# A minibinder against a GAF domain-containing protein from Marinicauda

Target sequence: MVRMDLERIARLGPVETLEPARTHATAARLDTLDALARSAAMALHTSIGLICLDEGETLRLVGRHGTDLPRVRRENTFCDQTLRELQPLVVSNARLDPRFQFRPFVTGQPGLLAYAGAPLISDTGEVMGTICVLERYGRSFEAGEILSLLRLADLASQALCDMHDDLRAVPARPETPGVTNS

Starting binder sequence: MESKLIFREIRYLKILKRRKKNKERVKRKLDELERYIDEHHPDFPDDSEGYRLSYWYFKVIIESLKPRLSE

Modelled complex:
């Protein structure tokens, strides 16, 4: 749905800030997020790969492979757990996992049983979202697959940070209380 | 506990690396951080799959900051 015009672009930032070169860079970064989500799904051999931006009550699927959904509710998802604990999460079969076995997305539709995910952390240490893979059948993940996901998480974190830089005037370099050398 | 402190150190090192400050200083502080997390390895939580995933998560991040020192 197109809702943007020159005045809407100004609410996101000045037109000069959204000049064609920056606009192309932003589009390239969105393509990069889709590519990273696809790489995660391929590397871990799953049908679904996602990069999710945390919006509080919803997760915005800013990178996606295997789904067309733009957003999902955060509550009770695997990614909700990853975000709450601020550490990676691996679930080989959710029907056998006391944390998830009775959740609606496991017992009903879509019936997601396997998950591997990691938090995406900004340069200021703030949680931005997750990268994850999902599957409708149980399966174990090999250590090499998990390491691949963690490496992709680092790349996705950087891509999300760069995307924020493109959409805002300047990435804040807020004072770094522990470091004052400049 | 330790996760927020570790992220703060990672943030500091990313800032130093971006400013293209002394590569030796960045390398030294990365080595110090890695030694810290290795020393505290038993304090990292196990997950239900037994991977100790947060330890490896930080190791991967530190590794990604190190290999570029030859650039």
């Amino acid at each position: 749905m197109v809702r943007m015009d020159l005045e809407r672009i100004a609410r996101l930032g000045p037109v000069e800030t959204l000049e064609p070169a920056r606009t192309h860079a932003t589009a390239a970064r969105l393509d990069t997020l889709d590519a990273l989500a696809r790489s995660a799904a391929m590397a871990l051999h799953t049908s679904i790969g996602l990069i999710c931006l945390d919006e509080g009550e919803t997760l915005r699927l800013v990178g996606r492979h295997g789904t067309d959904l733009p957003r999902v509710r955060r509550e009770n998802t695997f990614c909700d757990q990853t975000l709450r604990e601020l550490q990676p999460l691996v679930v080989s079969n959710a029907r056998l996992d006391p944390r998830f076995q009775f959740r609606p997305f496991v017992t009903g539709q879509p019936g997601l049983l396997a998950y591997a995910g990691a938090p995406l952390i900004s340069d200021t240490g703030e949680v931005m979202g997750t990268i994850c893979v999902l599957e409708r059948y149980g399966r174990s993940f090999e250590a090499g697959e998990i390491l691949s996901l963690l490496r992709l998480a680092d790349l996705a974190s950087q891509a999300l940070c760069d995307m924020h830089d493109d959409l805002r005037a300047v990435p804040a370099r807020p004072e770094t209380p522990g470091v004052t050398n400049s | 506990m330790e996760s927020k402190l570790i992220f703060r150190e990672i943030r500091y090192l990313k800032i130093l690396k971006r400013r293209k400050k002394n590569k030796e200083r960045v390398k030294r502080k990365l080595d110090e951080l890695e030694r810290y997390i290795d020393e505290h390895h038993p304090d990292f939580p196990d997950d239900s799959e037994g991977y100790r995933l947060s330890y490896w998560y930080f190791k991967v991040i530190i590794e990604s900051l190190k290999p570029r020192l030859s650039e």

Every structure and binding outcome described here is a computational prediction, not a measurement.

## Binder helix 3 and the target surface around Arg151

Q: With the binder replacements Arg25Val, Pro45Asn and Glu63Met, how does the mutant compare with the reference (the best design so far, here the starting binder)?

A: It is predicted to bind worse, and no reliable pose emerges. In the reference, Glu63 on helix 3 forms a salt bridge with the target's Arg151, which neutral methionine cannot do. That loss is a plausible cause, since Arg25 has no stable target contact and Pro45 only grazes the target's Gln87.

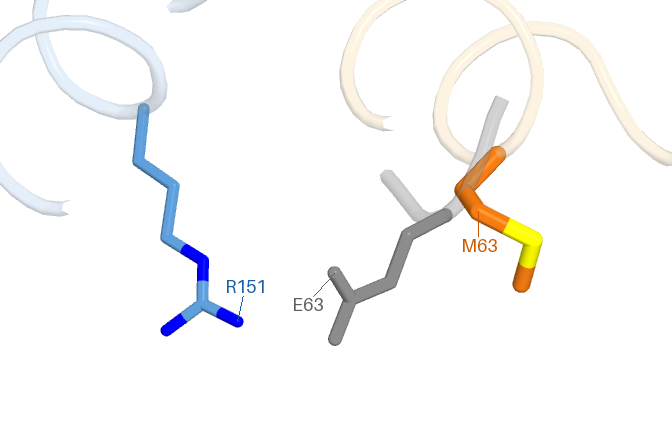
Glu63Met beside the target's Arg151, with the old side chain gray, the new one orange and target residues blue. Here and below, any dashes link polar atoms that lie close in one sampled model; only those that persist from model to model count as bonds in the text.

Q: What is the binding outcome of Ile61Tyr with Ser64Lys?

A: Binding is predicted to be impaired, with no dependable pose. Both positions face the target's Asp154: Ile61 brushes it and Ser64 hydrogen-bonds to it. Lysine might seem a natural partner for aspartate, but both new side chains are larger and may crowd this spot.

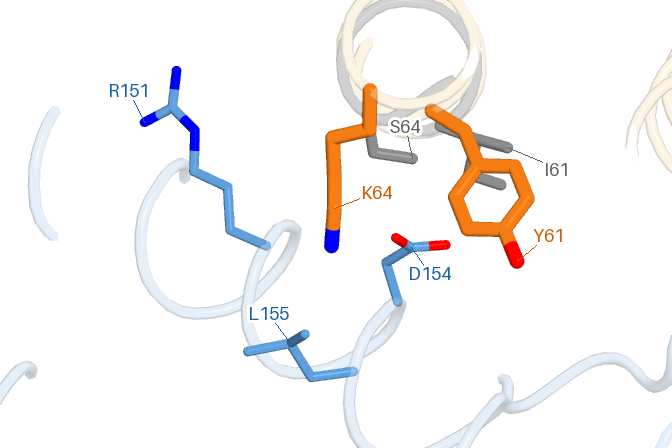
Ile61Tyr and Ser64Lys, laid onto the earlier pose, with the target's Arg151, Asp154 and Leu155.

Q: Would the Lys21Arg, Val60Ser mutant be a stronger or a weaker candidate?

A: Weaker, the prediction suggests, and its placement is uncertain. Lys21 lies in a loop without lasting target contact, whereas Val60 rests against the target's Leu150 and Arg151. Small, polar serine probably covers that nonpolar surface poorly.

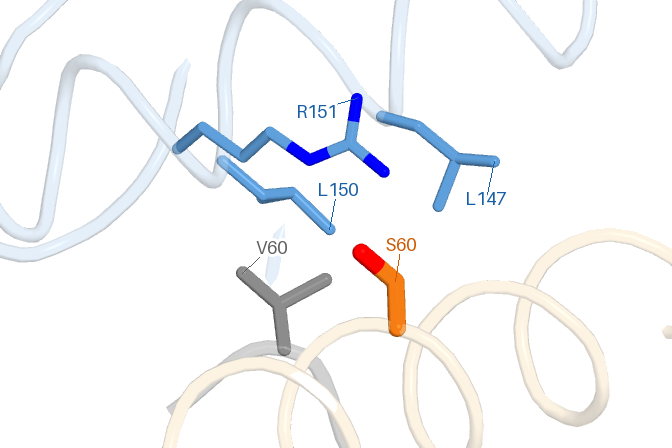
Val60Ser with the target's Leu147, Leu150 and Arg151.

## The patch around the target's Pro88 and its borders

Q: True or false: Phe7Val with Tyr57Trp weakens binding.

A: False; binding is predicted to strengthen. Tyr57, on helix 3, lies against the target's Pro88, Pro119 and Leu150 and hydrogen-bonds to the Pro119 backbone. Tryptophan gives up that bond but keeps the packing and extends it to Leu86, Gln87 and Ile121. On helix 1, position 7 shifts from the target's Ile121 to Leu86, while the binder's Tyr51 gains packing and a backbone hydrogen bond at the target's Ala143.

The broader ring probably suits this largely nonpolar patch, although the two replacements are not separated. Both are carried forward.

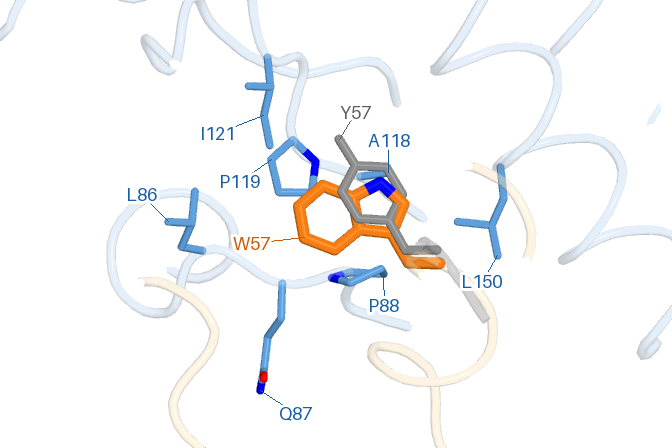
Tyr57Trp with the target's Leu86, Gln87, Pro88, Pro119, Ile121 and Leu150.

Q: Is the Tyr51Ile, Trp57Tyr mutant a poorer binder than the reference?

A: Yes, it is predicted to be poorer. Tyrosine at 57 recovers the hydrogen bond to the target's Pro119 but no longer reaches Leu86 or Gln87. Isoleucine at loop position 51 still touches the target's Ala143, yet loses both the bond to its backbone and the packing on Ile146. One recovered bond apparently cannot offset the reduced coverage.

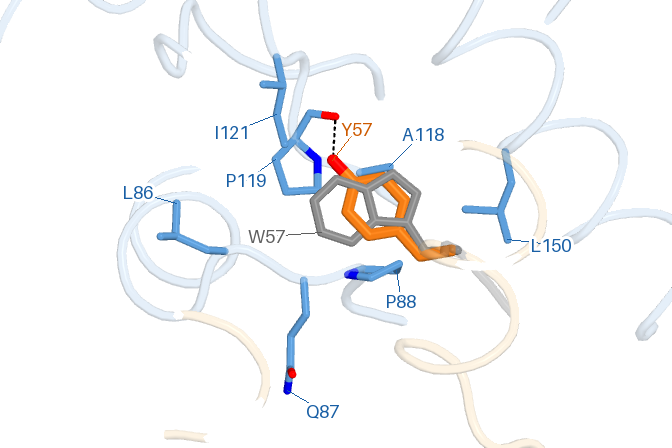
Trp57Tyr with the target's Leu86, Gln87, Pro88, Pro119, Ile121 and Leu150.

Q: Following Leu53Tyr and Trp57Ile, how does binding compare with the reference?

A: It is expected to be worse, and the complex cannot be modelled with confidence. Leu53, on helix 3, nestles among the target's Pro88, Leu89, Val90 and Ile146, where tyrosine may be too bulky. Isoleucine is also unlikely to span the surface that Trp57 covers. Either could be responsible.

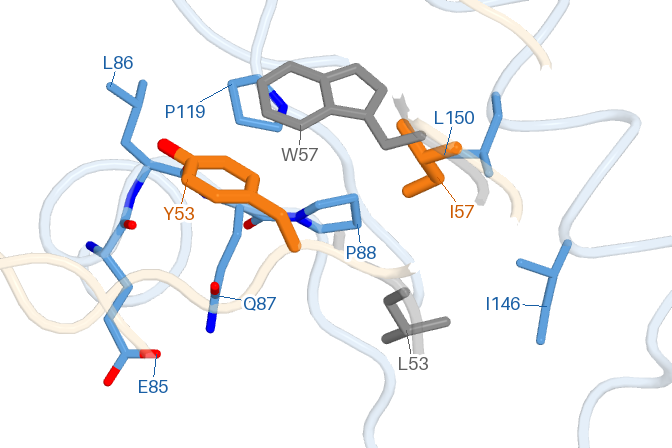
Trp57Ile and Leu53Tyr, laid onto the earlier pose, with target residues including Pro88, Pro119, Ile146 and Leu150.

Q: How would you characterise the outcome of Lys4Ala, Asp47Glu and Glu63Gln?

A: Modelled binding is impaired. Lys4 and Asp47 only skim the target's Leu86 and Val90, and their replacements make no stable contact. Glutamine resembles Glu63 in shape but lacks its charge, and the salt bridge to the target's Arg151 disappears. The binder's Glu49 and Tyr51 also lose their holds on the target's Ser92 and Ala143. Two mutants lacking Glu63 have now fallen behind, which suggests, without proving, that its charge matters.

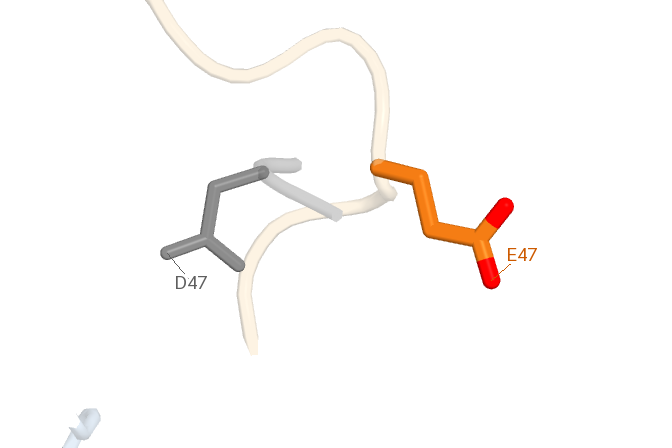
Asp47Glu, with the old binder laid onto the new pose and no target residue close enough to draw.

Q: Would Arg11Tyr, Leu53Glu and Ser54Val give a stronger or a weaker candidate?

A: A much weaker one, by prediction, with no trustworthy pose. Glutamate puts a charge into the nonpolar site that Leu53 occupies, which is likely to be costly. Valine cannot keep Ser54's hydrogen bond to the target's Gln87, and tyrosine substitutes a rigid ring for the flexible Arg11, which lies on the target's Gly125.

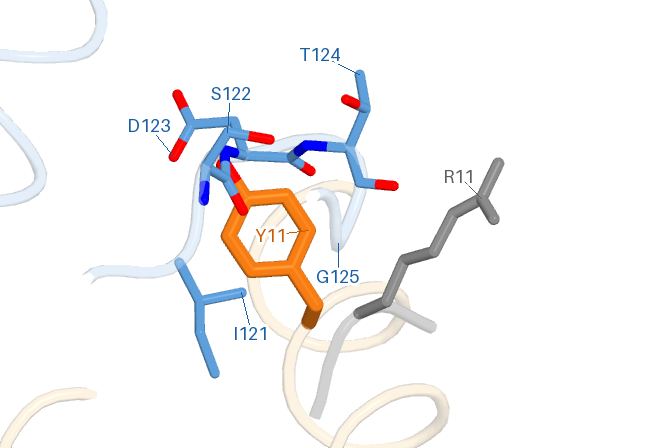
Arg11Tyr, laid onto the earlier pose, with the target's Ile121 through Gly125.

Q: True or false: Val7Met, Arg11Thr and Glu49Val together weaken binding.

A: True; predicted binding is far weaker, and the binder finds no convincing position. Valine cannot reproduce the hydrogen bond from loop residue Glu49 to the target's Ser92. Threonine may be too short to reach the target's Gly125, and methionine may fit against Leu86 differently from Val7. Their individual shares are unknown.

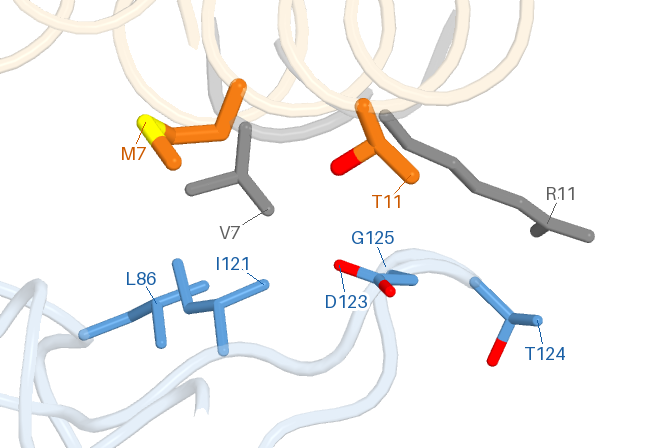
Arg11Thr and Val7Met, laid onto the earlier pose, with the target's Leu86, Ile121, Asp123, Thr124 and Gly125.

Q: Is the Lys4Leu, Ser54Arg mutant a poorer binder than the reference?

A: Yes, according to the prediction. Position 4 grazes the target's Leu86 either way. Arginine at 54 loses serine's hydrogen bond to the target's Gln87 and only brushes Gln87 and Pro88, so it may be too long for this site. The binder's Lys14 and Trp56 gain packing, but Glu49 and Tyr51 let go of the target's Ser92 and Ala143.

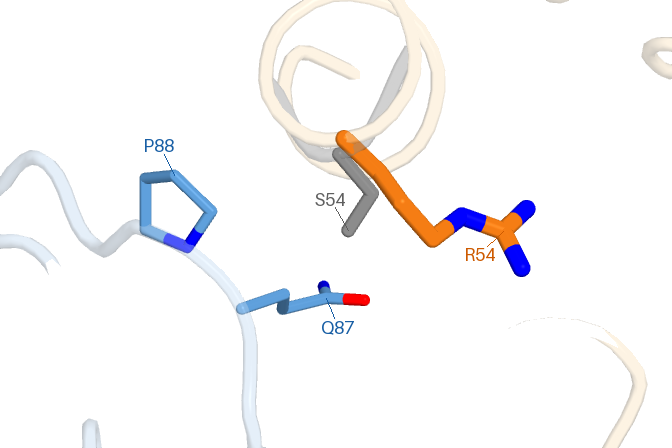
Ser54Arg with the target's Gln87 and Pro88.

## Binder helix 1 and the target's Ile121 to Gly125 segment

Q: After Val7Leu and Ile15Ala, how does the mutant compare with the reference?

A: It is predicted to bind better. Leucine keeps position 7 against the target's Leu86. Ile15 scarcely meets the target's Asp123, whereas alanine packs on Thr124, so the smaller side chain may let helix 1 settle against this loop. The gain comes even though the binder's Leu53 loses contact with the target's Ile146. Both replacements enter the reference.

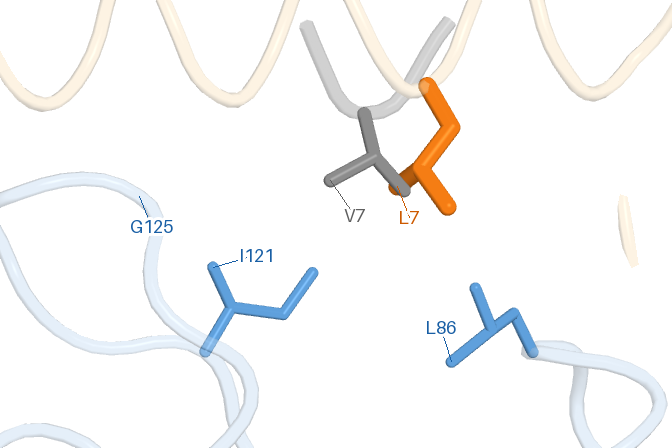
Val7Leu with the target's Leu86, Ile121 and Gly125.

Q: What is the binding outcome of Arg11Gln, Pro42Asp and Ser54Asn?

A: Predicted binding improves. Like Arg11 in the reference, glutamine packs on the target's Gly125 and hydrogen-bonds to its backbone, so a positive charge seems unnecessary. Asparagine at 54 keeps the bond to the target's Gln87 and adds packing there. Position 42 has no stable contact before or after.

The binder's Lys14 gains a bond to the target's Ile121 backbone, while Leu7 parts from Leu86. The added contacts may explain the improvement, and all three replacements are kept.

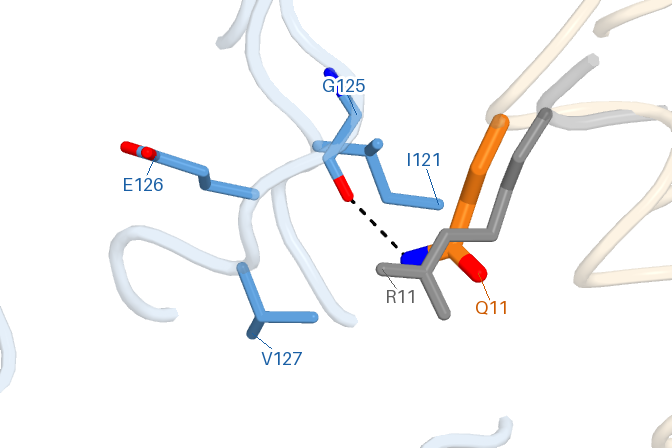
Arg11Gln with the target's Ile121, Gly125, Glu126 and Val127.

Q: Would the Arg18Phe, Trp56Met, Ile61Leu mutant be a stronger or a weaker candidate?

A: Stronger, the prediction suggests. Phenylalanine takes over Arg18's packing on the target's Asp123 and Thr124. On helix 3, Trp56 only skirts the target's Leu147 and Leu150, but flexible methionine packs on Ile146 and Leu147, plausibly fitting that nonpolar surface better. Position 61 makes no lasting contact in either form.

The binder's Lys14 adds packing on the target's Ser122 and Asp123, and Tyr51 bonds to the Ala143 backbone again. All three replacements go forward, with the credit undivided.

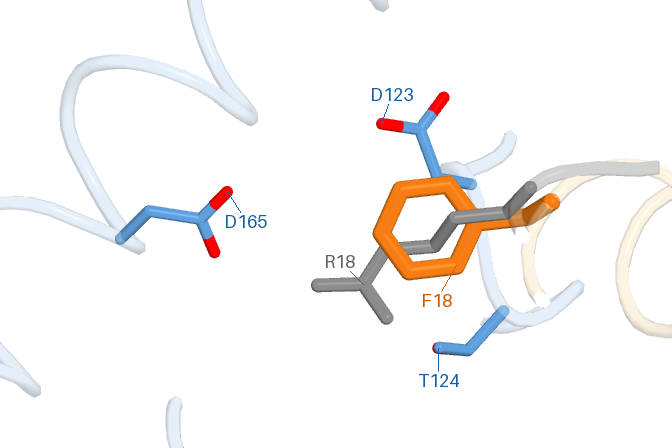
Arg18Phe with the target's Asp123, Thr124 and Asp165.

Q: True or false: Gln11Leu, Lys14Gly and Arg19Lys together weaken binding.

A: True, in the prediction. Leucine touches the target's Ile121 but cannot keep Gln11's bond to Gly125. Glycine loses all of Lys14's contacts with the target's Ile121, Ser122 and Asp123, and may also destabilise the helix. Position 19 loses a faint contact with Thr124. The binder's Ala15 and Phe18 come away too, suggesting that positions 11 and 14 help hold helix 1 on the target's loop.

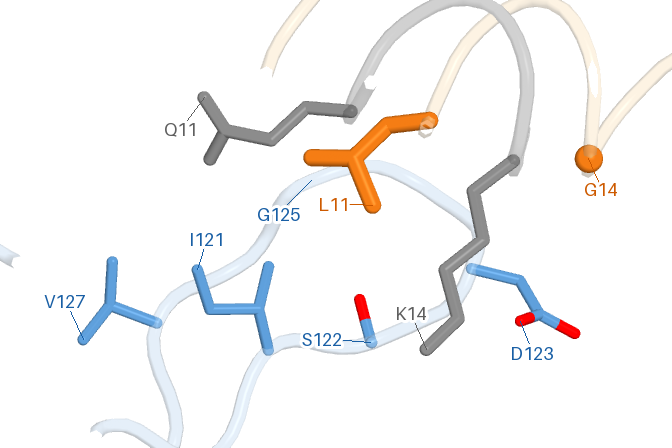
Gln11Leu and Lys14Gly with the target's Ile121, Ser122, Asp123, Gly125 and Val127.

## Both ends of helix 3 and the binder's termini

Q: Is the Ser64Gly, Pro67Glu mutant a poorer binder than the reference?

A: No, it is predicted to be equivalent. Glycine gives up Ser64's hydrogen bond to the target's Asp154, and position 67 stays out of steady contact. The binder's Arg68 now forms a salt bridge with Asp154 and packs on the target's Gln158, perhaps compensating. The reference stays unchanged.

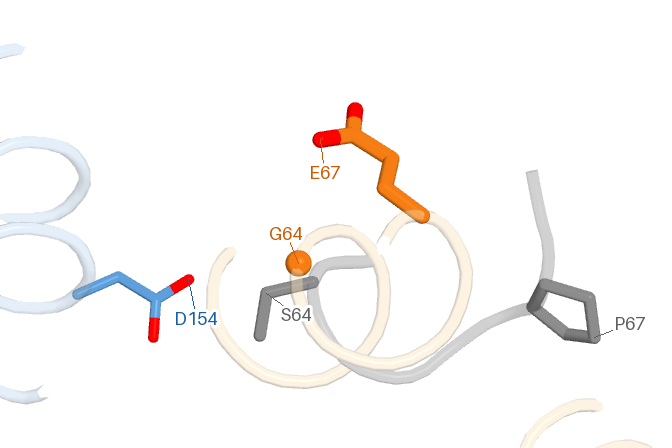
Ser64Gly and Pro67Glu with the target's Asp154.

Q: Following Ser3Arg, Arg19Ala and Leu53Ile, how does binding compare with the reference?

A: It is predicted to be comparable. Unlike Ser3, arginine reaches the target, bonding to the backbones of Glu85 and Leu86 and both bonding to and packing on Gln87. Isoleucine at 53 keeps the target's Pro88 and Ile146 but loses Leu89 and Val90. Alanine drops Arg19's slight contact with the target's Thr124, and Tyr51 loses its bond to Ala143. Gains and losses may cancel, and none of these replacements is kept.

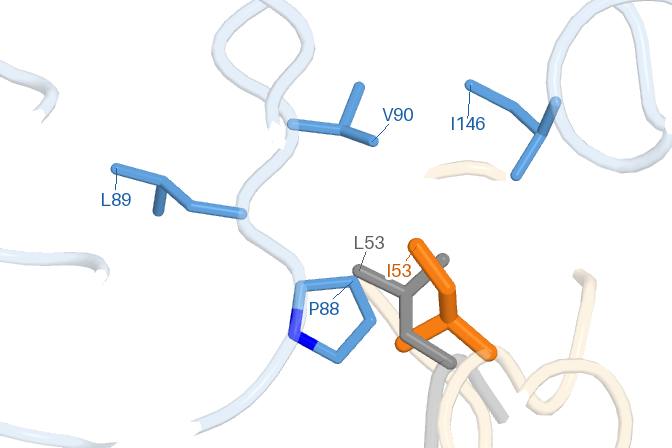
Leu53Ile with the target's Pro88, Leu89, Val90 and Ile146.

Q: How would you characterise the outcome of Ser3Arg with Ser64Gly?

A: Predicted binding is essentially unchanged, so the reference stands. Arg3 makes the same new contacts, while the bonds from Ser64 to the target's Asp154 and from Lys14 to its Ile121 are lost. Extra hydrogen bonds at the rim need not bring a net gain, perhaps because water competes for them. With glycine tolerated twice, the Ser64 bond looks dispensable.

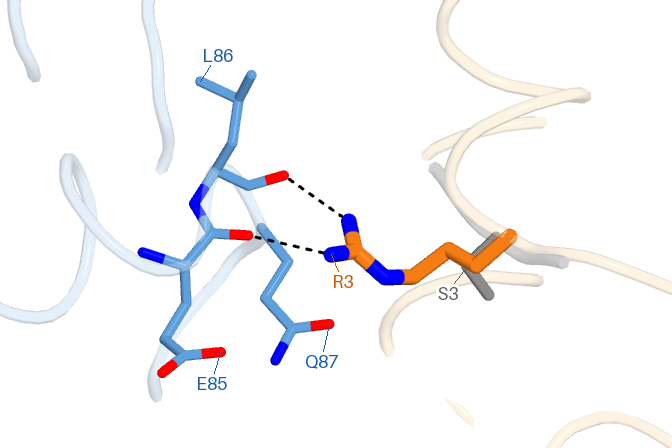
Ser3Arg with the target's Glu85, Leu86 and Gln87.

Q: Would Tyr51Asp with Ser70Ala give a stronger or a weaker candidate?

A: A far weaker one, by prediction. Tyr51 packs on the target's Ala143 and Ile146 and hydrogen-bonds to the backbones of Phe141 and Ala143; short, charged aspartate keeps none of this. The binder's Lys14 also loses contacts with the target's Ile121 to Asp123, while Met56 gains one with Leu150. Since position 70 has no stable contact either way, losing the tyrosine is the likelier cause.

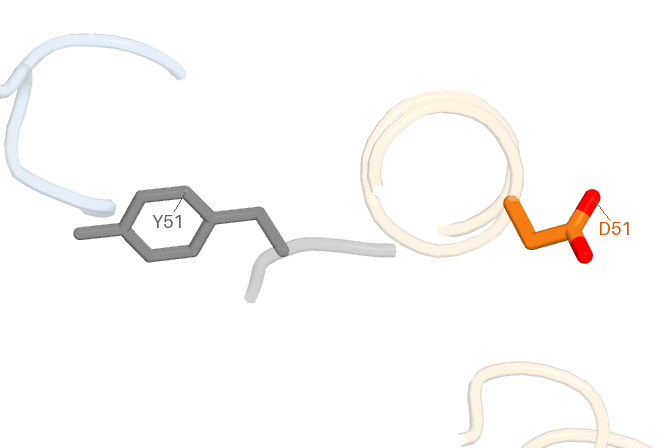
Tyr51Asp, with the old binder laid onto the new pose and no target residue close enough to draw.

## What the target wants from a binder

The best design is the reference established by Arg18Phe, Trp56Met and Ile61Leu. It also carries Phe7Leu, Arg11Gln, Ile15Ala, Pro42Asp, Ser54Asn and Tyr57Trp relative to the start. It is predicted to bind far better than the starting binder, through a confidently modelled interface.

Final binder sequence: MESKLILREIQYLKALKFRKKNKERVKRKLDELERYIDEHHDDFPDDSEGYRLNYMWFKVLIESLKPRLSE

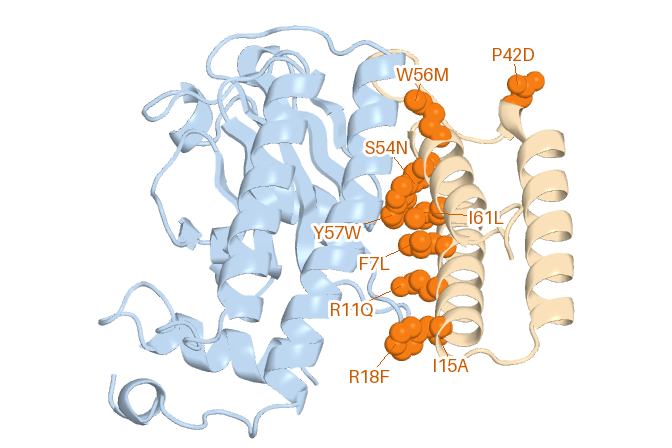
The final complex, with the target pale blue, the binder pale orange and side chains that differ from the start as orange spheres.

The predictions favor a nonpolar centre on binder helix 3: a broad tryptophan at 57 over the target's Pro88, Pro119 and Leu150, an aliphatic residue at 53, methionine at 56 against Ile146 and Leu147, and valine at 60. Around it, they favor Tyr51 for both packing and backbone bonding, a compact polar residue at 54 for the target's Gln87, and glutamates at 49 and 63 for its Ser92 and Arg151.

On helix 1, they favor long polar side chains at 11 and 14 that bond to the backbone of the target's Gly125 and Ile121, with a small Ala15 and Phe18 packed against the same loop.

They disfavor negative charge at 51 or 53, shrinking Trp57, stripping the side chain from 14, neutralising Glu63, and bulky residues at 54 or 64. Because every mutant combines several replacements, these preferences for individual positions remain inferences.